Designing a minibinder for FliW, swap by swap

The target is the flagellar assembly factor FliW from Bacillaceae.

Target sequence: MHIETKYHGAISVPEADHKRFPNGLPGFETEKMFVLLPFADNTPYYILQSVKTPELAFVLVNPFLFFETYQFTLDDHTKQAMDVKAREELAVYTVVTLKEPFEETTVNLKAPIVINQRTGKARQMILEDQVYTTRQLLVERNEEASECSS

Starting binder sequence: MKKYTKEDAKKLLEKVKNEPATDDDLYALKEIARMYREKGDKLYYYNIMMLVHLFQRGIPSESLKGFIQSLIKRVEKQ

This is the structural model for those sequences.
Amino acid sequence: MHIETKYHGAISVPEADHKRFPNGLPGFETEKMFVLLPFADNTPYYILQSVKTPELAFVLVNPFLFFETYQFTLDDHTKQAMDVKAREELAVYTVVTLKEPFEETTVNLKAPIVINQRTGKARQMILEDQVYTTRQLLVERNEEASECSS
Amino acid sequence: MKKYTKEDAKKLLEKVKNEPATDDDLYALKEIARMYREKGDKLYYYNIMMLVHLFQRGIPSESLKGFIQSLIKRVEKQ
């Protein structure tokens, strides 16, 4: 399938690689189909690109590489709605808001995007606890990396 | 304003692909990224700044070779 993208120009993506968001995303409820594009090989950095709307794309990161204590559980209703049969089927991403200067860049840890890699079903969740924010700084929260302990 | 050419950027990226980045290398990468931002290539700016961030987290060049190579290919198109 051939699509126009915000950051990658015109590309060809198999329909089997489409991610289905039955209820879209908050503020974009009519956008049901996306593709997940790696920004570059071997990076934690991805683009969630709308299939129908070229200018609609979200920058995502794998939050577990940047925030080692990040964790949440899926309730049983969500697991059932997404056809989750094993935790290993799930990929978790968080939306990045790129800023200038880059050091002001934030990550929405409160609303992860969860994708069932087996089925391509996806949704953005809202975590109910108050531990996580929608505007977590990407750079300033990497104190563990600067120490290089482990 | 620093005077980094496309060849300077490529040379520095090749260096940090194959050797541990020094503090001077990280500084130069940030300056190169800002130059591309000023030229209107914000995506390339974000990509280099992310690379710097990953180095600052202690991620070794070996783990980032694919990423760095993609940045090298993109600078050649600039």
């Amino acid at each position: 399938m051939h699509i126009e993208t915000k950051y990658h120009g015109a590309i060809s993506v198999p329909e089997a690689d489409h991610k289905r968001f039955p209820n879209g995303l908050p503020g974009f409820e009519t956008e049901k189909m996306f593709v997940l594009l790696p920004f570059a090989d071997n990076t934690p950095y991805y683009i969630l690109q709308s299939v129908k709307t070229p200018e609609l794309a979200f920058v995502l990161v794998n939050p577990f590489l940047f925030f080692e204590t990040y964790q949440f559980t899926l309730d049983d209703h969500t697991k059932q709605a997404m056809d989750v049969k094993a935790r290993e089927e799930l990929a978790v991403y968080t939306v990045v808001t790129l800023k200038e200067p880059f050091e002001e860049t934030t990550v929405n840890l409160k609303a992860p995007i969860v994708i069932n890699q087996r089925t391509g079903k996806a949704r953005q969740m809202i975590l109910e606890d108050q531990v996580y924010t929608t505007r977590q700084l990407l750079v300033e929260r990497n104190e563990e990396a600067s120490e290089c302990s482990s | 304003m620093k005077k980094y050419t496309k060849e300077d950027a490529k040379k520095l990226l090749e260096k940090v692909k194959n050797e541990p980045a020094t503090d001077d290398d990280l500084y130069a990468l940030k300056e190169i990224a800002r130059m591309y931002r000023e030229k209107g290539d914000k995506l390339y700016y974000y990509n280099i700044m992310m690379l710097v961030h990953l180095f600052q987290r202690g991620i070794p060049s070996e783990s980032l070779k694919g990423f760095i190579q993609s940045l090298i290919k993109r600078v050649e198109k600039q």

All structures and outcomes here come from computation, and none has been measured by experiment.

The starting binder is our first template. Its M49, in helix 3, rests against target F102. Would the M49L design be preferred for engaging the target?

Result: No, the template is predicted to bind better, and we keep it. The design cannot be placed reliably on FliW. Perhaps branched leucine fits beside that ring less easily than flexible methionine.

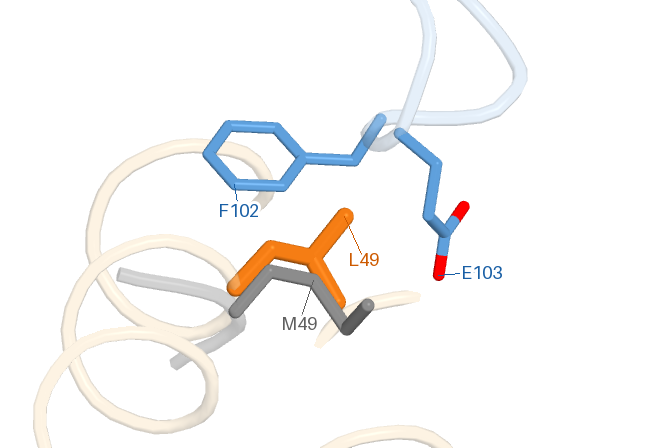
M49L with target F102 and E103, showing the old side chain in gray, the new one in orange and target residues in blue. Only one of the repeated predictions is pictured each time, with dashes for its possible hydrogen bonds; the text counts only contacts that most of the models share.

Binder R57, also in helix 3, touches target F66 and hydrogen-bonds to the backbone of L65 and F66. What's the likely effect of R57N?

Result: A predicted gain in binding, so this becomes the template. N57 keeps the F66 contact without the hydrogen bonds, while binder H53 gains a bond to the backbone of target L138. The shorter side chain may let this helix settle differently.

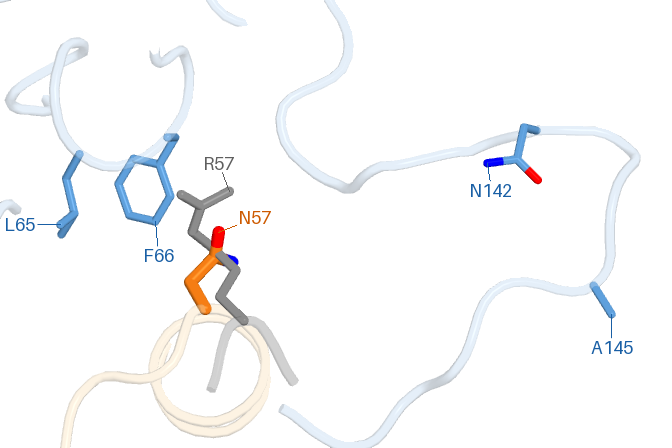
R57N with target L65 and F66.

Binder D23, in helix 2, has no lasting target contact, while F67, in helix 4, lies against target F39, A40 and T43. Is D23Y+F67W likely to hurt the interaction?

Result: No, it is predicted to help, and both swaps enter the template. Y23 finds no steady partner, and W67 touches the same target residues. The larger ring may cover them better, but this design alone cannot assign credit.

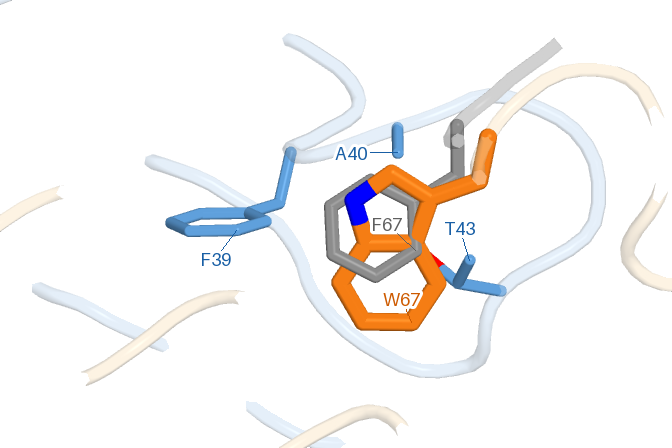
F67W with target F39, A40 and T43.

Binder N57 now sits against target F66. Is the effect of the reversal N57R on predicted affinity positive, negative or null?

Result: Negative, so N57 stays. Arginine touches F66, bonds to its backbone and forms a salt bridge with target E140, while binder R34 loses its bridge to target E103. Local gains may carry costs elsewhere.

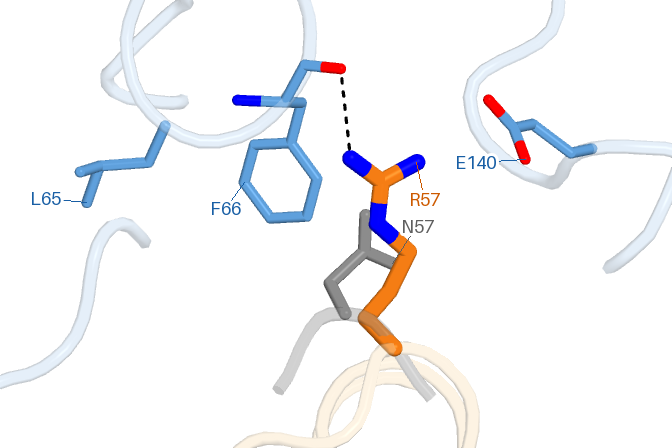
N57R with target L65, F66 and E140.

Binder W67 covers target F39, A40 and T43. Would one expect the W67F design to bind less well than the template?

Result: Yes, weaker binding is predicted, and W67 stays. Phenylalanine reaches F39 and A40 but misses T43. Since binder Y23 is unchanged, this suggests that the larger ring itself helps in this template.

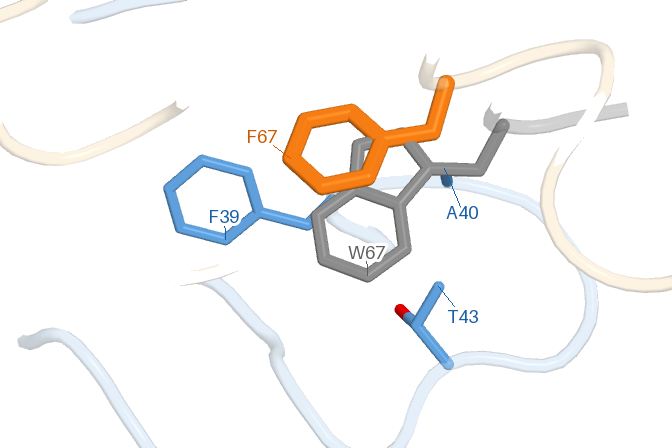
W67F with target F39, A40 and T43.

Binder M49 meets target F102, and W67 meets the target's F39 loop. How does M49L+W67A stack up against the template?

Result: Far behind it in predicted binding. L49 still touches F102, but A67 reaches only F39, and binder Y45 loses its hold on F102. Removing the large ring is probably costly, though leucine, unfavorable earlier, may share the blame.

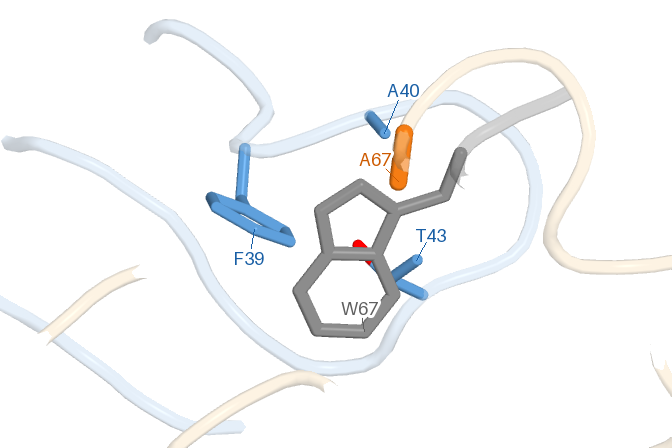
W67A with target F39, A40 and T43.

Binder Y45, in helix 3, leans on target F102 and hydrogen-bonds to its backbone. Would Y45H be preferred over the template?

Result: No, the template is predicted to bind far better. No trustworthy arrangement of the complex emerges. Histidine is shorter and has no hydroxyl, so it may be unable to supply both the ring contact and the bond.

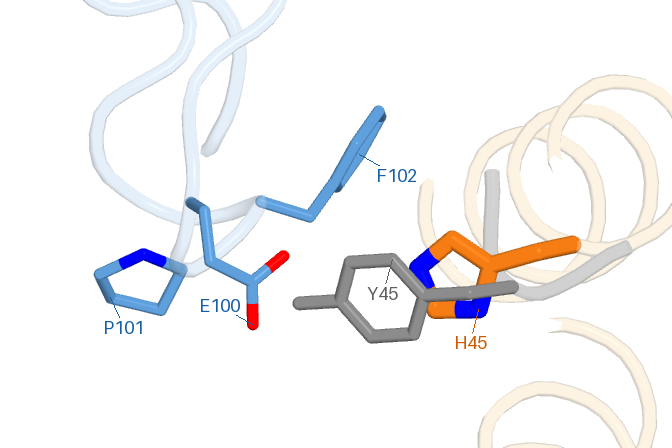
Y45H with target E100, P101 and F102.

Binder E31, in helix 2, has no steady target partner, N57 touches target F66, and W67 touches target F39, A40 and T43. What's the likely effect of E31Q+N57R+W67F?

Result: A large predicted loss in binding. Q31 also lacks a partner, R57 touches F66 and bonds to the backbone of target L65, and F67 shifts to target T43 and P44. Both reversals were unfavorable alone, so their costs may combine here.

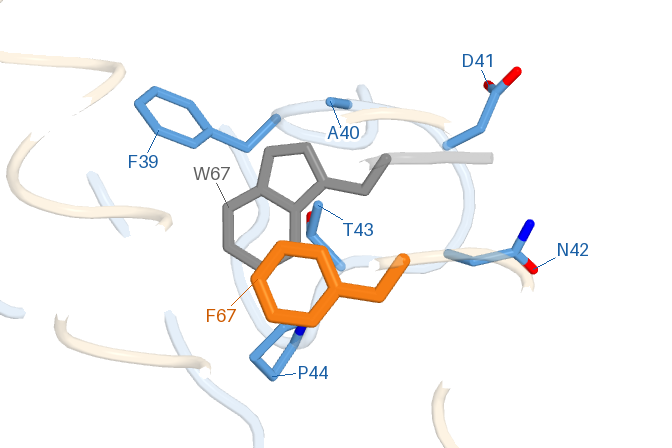
W67F with the target loop from F39 to P44.

In helix 3, binder K42 forms a salt bridge with target E100, and N47 touches target F39. Is K42R+N47K likely to hurt the interaction?

Result: No, predicted binding stays about the same, and the template stands. R42 keeps the bridge and K47 the F39 contact, plausibly because arginine preserves the charge and lysine can lay its carbon chain against a ring.

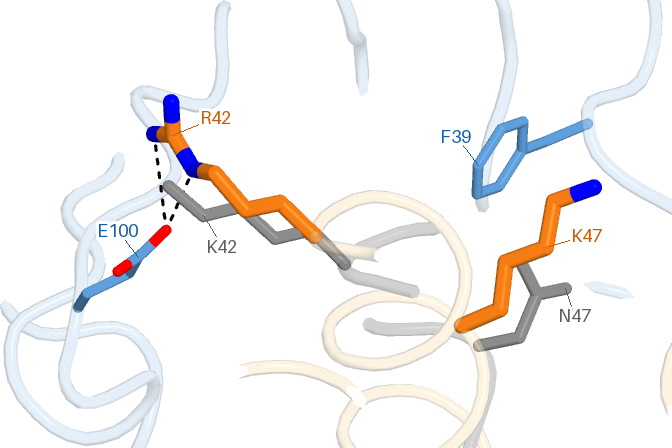
K42R+N47K with target E100 and F39.

Binder R37, in helix 2, lies against target E100, while L64, in helix 4, only grazes target N42 and T43. Is the effect of R37N+L64N on predicted affinity positive, negative or null?

Result: Strongly negative. N37 hydrogen-bonds to E100, N64 brushes N42, and binder W67 trades target F39 for target Y45. Losing a positive charge near E100 could matter, as could putting asparagine, a poor helix former, into helices. We cannot separate the swaps.

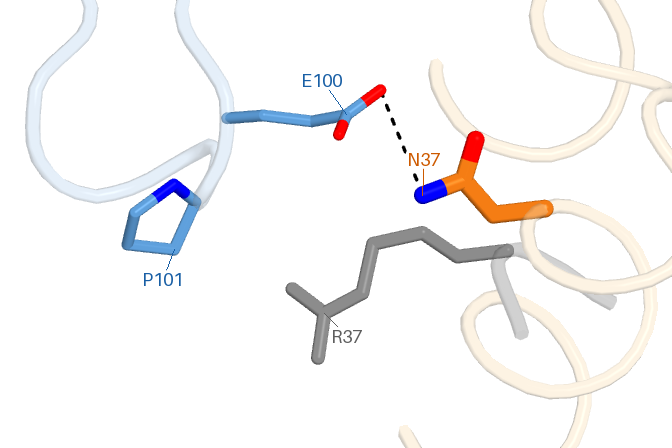
R37N with target E100 and P101.

Binder Y46, in helix 3, rests on target L98 and K99, while S63, in helix 4, just skims target N42. Would one expect the Y46M+S63A design to bind less well than the template?

Result: Yes, much weaker binding is predicted, and the modelled complex is too uncertain to show contacts. Losing the tyrosine ring seems the likelier cause, although neither swap is tried alone.

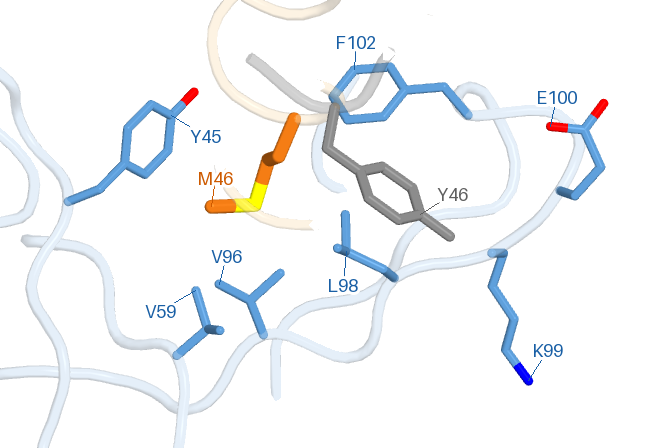
Y46M with target L98, K99, E100 and F102.

Binder N47 touches target F39, N57 touches target F66, and W67 spans target F39, A40 and T43. How does N47K+N57R+W67F stack up against the template?

Result: Ahead of it in predicted binding, and all three swaps are carried forward. K47 keeps F39, R57 touches F66 and bonds to the backbone of target L65, and F67 meets A40 and T43. Binder L43, Y46 and M50 gain contacts with target F39, E100 and L98, respectively.

Yet each reversal lost alone, and N47K made little difference alongside K42R. The swaps appear to depend on one another in a way the contacts do not fully explain.

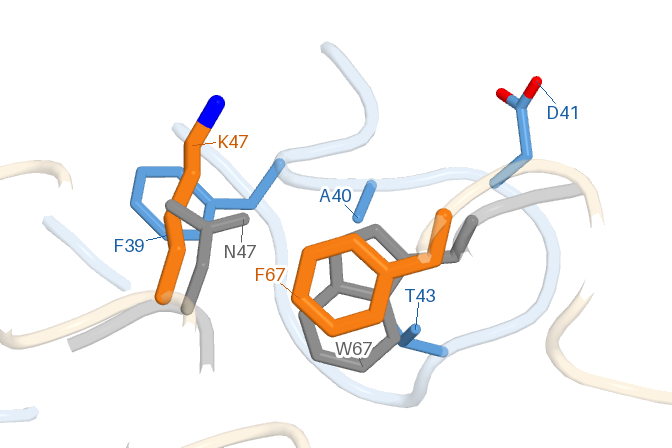
N47K+W67F with target F39, A40, D41 and T43.

Binder H53, in helix 3, nestles among target F66, L138 and V139, while R57 engages target L65 and F66. Would H53R+R57G be preferred over the new template?

Result: No, the template is predicted to bind better. R53 keeps those neighbors and bonds to the L138 backbone, but G57 makes no lasting contact. Glycine may cost both contact and helix stability, though its share is not isolated.

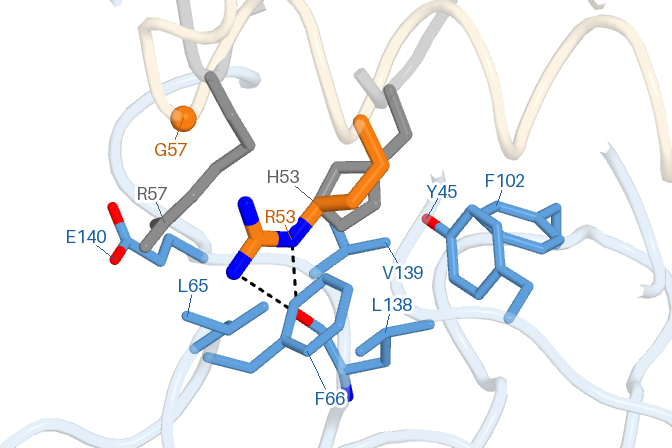
H53R+R57G with target L65, F66, L138 and V139.

Binder S61, in helix 4, has no regular contact with FliW. What's the likely effect of S61N?

Result: No real change in predicted binding, so S61 stays. N61 likewise finds no partner, which probably explains the tolerance, although binder K47 gains a bond to the backbone of target F39.

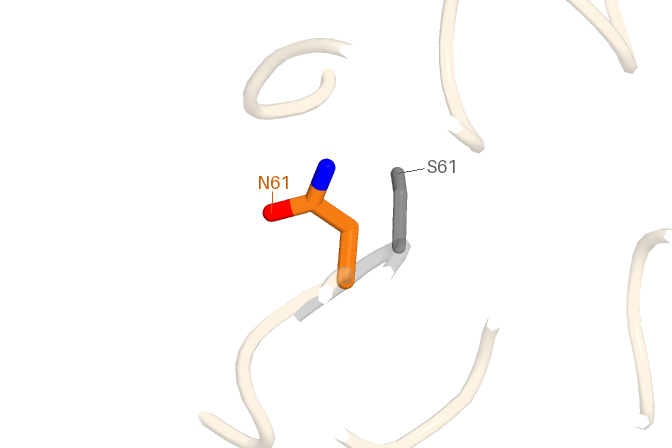
S61N, with no target residue near enough to draw.

Binder R57 lies against target F66 and bonds to the backbone of target L65. Is R57A likely to hurt the interaction?

Result: Yes, it is predicted to hurt, and we keep R57. Alanine still touches F66 but loses the bond. Asparagine did well without that bond in an earlier template, so alanine's small, nonpolar side chain may be part of the problem.

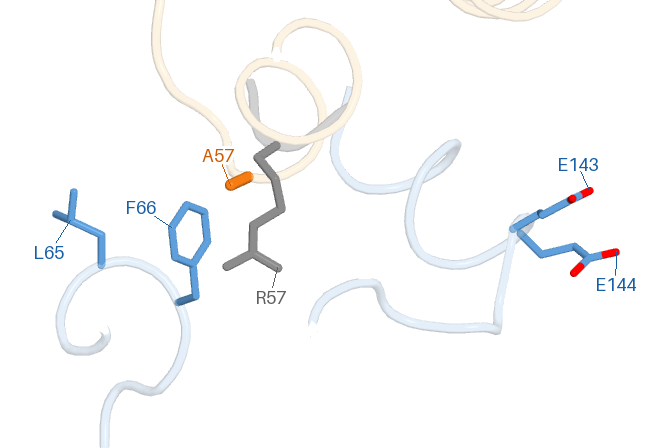
R57A with target L65, F66, E143 and E144.

Binder P60 sits in a loop without a steady target contact. Is the effect of P60S on predicted affinity positive, negative or null?

Result: Essentially null, and the template stands. S60 does not engage FliW either, and the loop seems to tolerate the added flexibility.

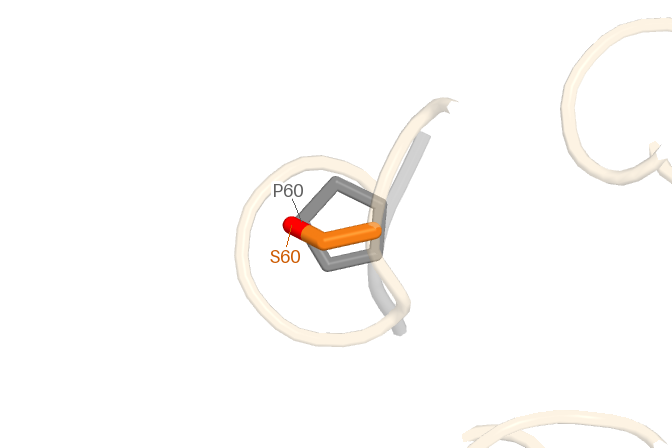
P60S, with no target residue close enough to show.

The best design overall is the one produced by N47K+N57R+W67F. With positions 57 and 67 restored, it differs from the start only by D23Y+N47K, yet it is predicted to bind far better, with a confidently modelled interface. Neither remaining swap is tested alone.

Final binder sequence: MKKYTKEDAKKLLEKVKNEPATYDDLYALKEIARMYREKGDKLYYYKIMMLVHLFQRGIPSESLKGFIQSLIKRVEKQ

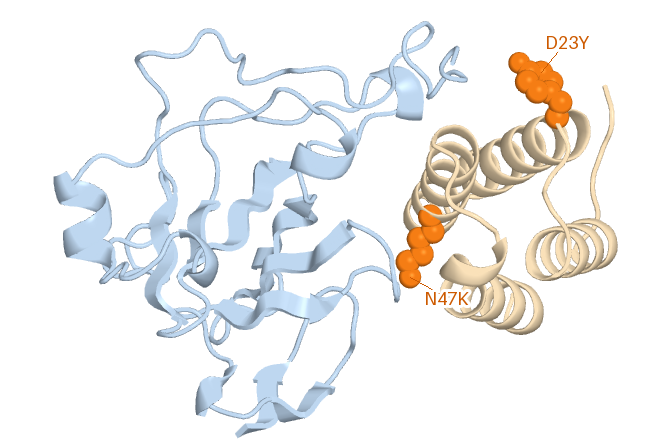
The final complex, with FliW in pale blue, the binder in pale orange and the changed side chains Y23 and K47 as orange spheres.

What, then, does FliW want from a binder? The predictions favor a helix 3 that offers aromatic and flexible nonpolar side chains: Y45 and M49 against target F102, Y46 against target L98 and E100, and M50 among target F39, Y45, L98 and F102. Binder H53 and L54 extend this surface to target F66. They also favor positive side chains at binder 37 and 42 near target E100, and L43 and K47 beside target F39.

Binder position 57 does best with a polar side chain against target F66, and 67 with an aromatic ring against target A40 and T43. Choose them together: N57 and W67 are favored alongside N47, while the best design combines R57 and F67 with K47. The predictions discourage histidine at binder 45, leucine at 49 and alanine at 57. From combined swaps only, they also warn against glycine at 57, asparagine at 37 and 64, and removing the rings at 46 or 67.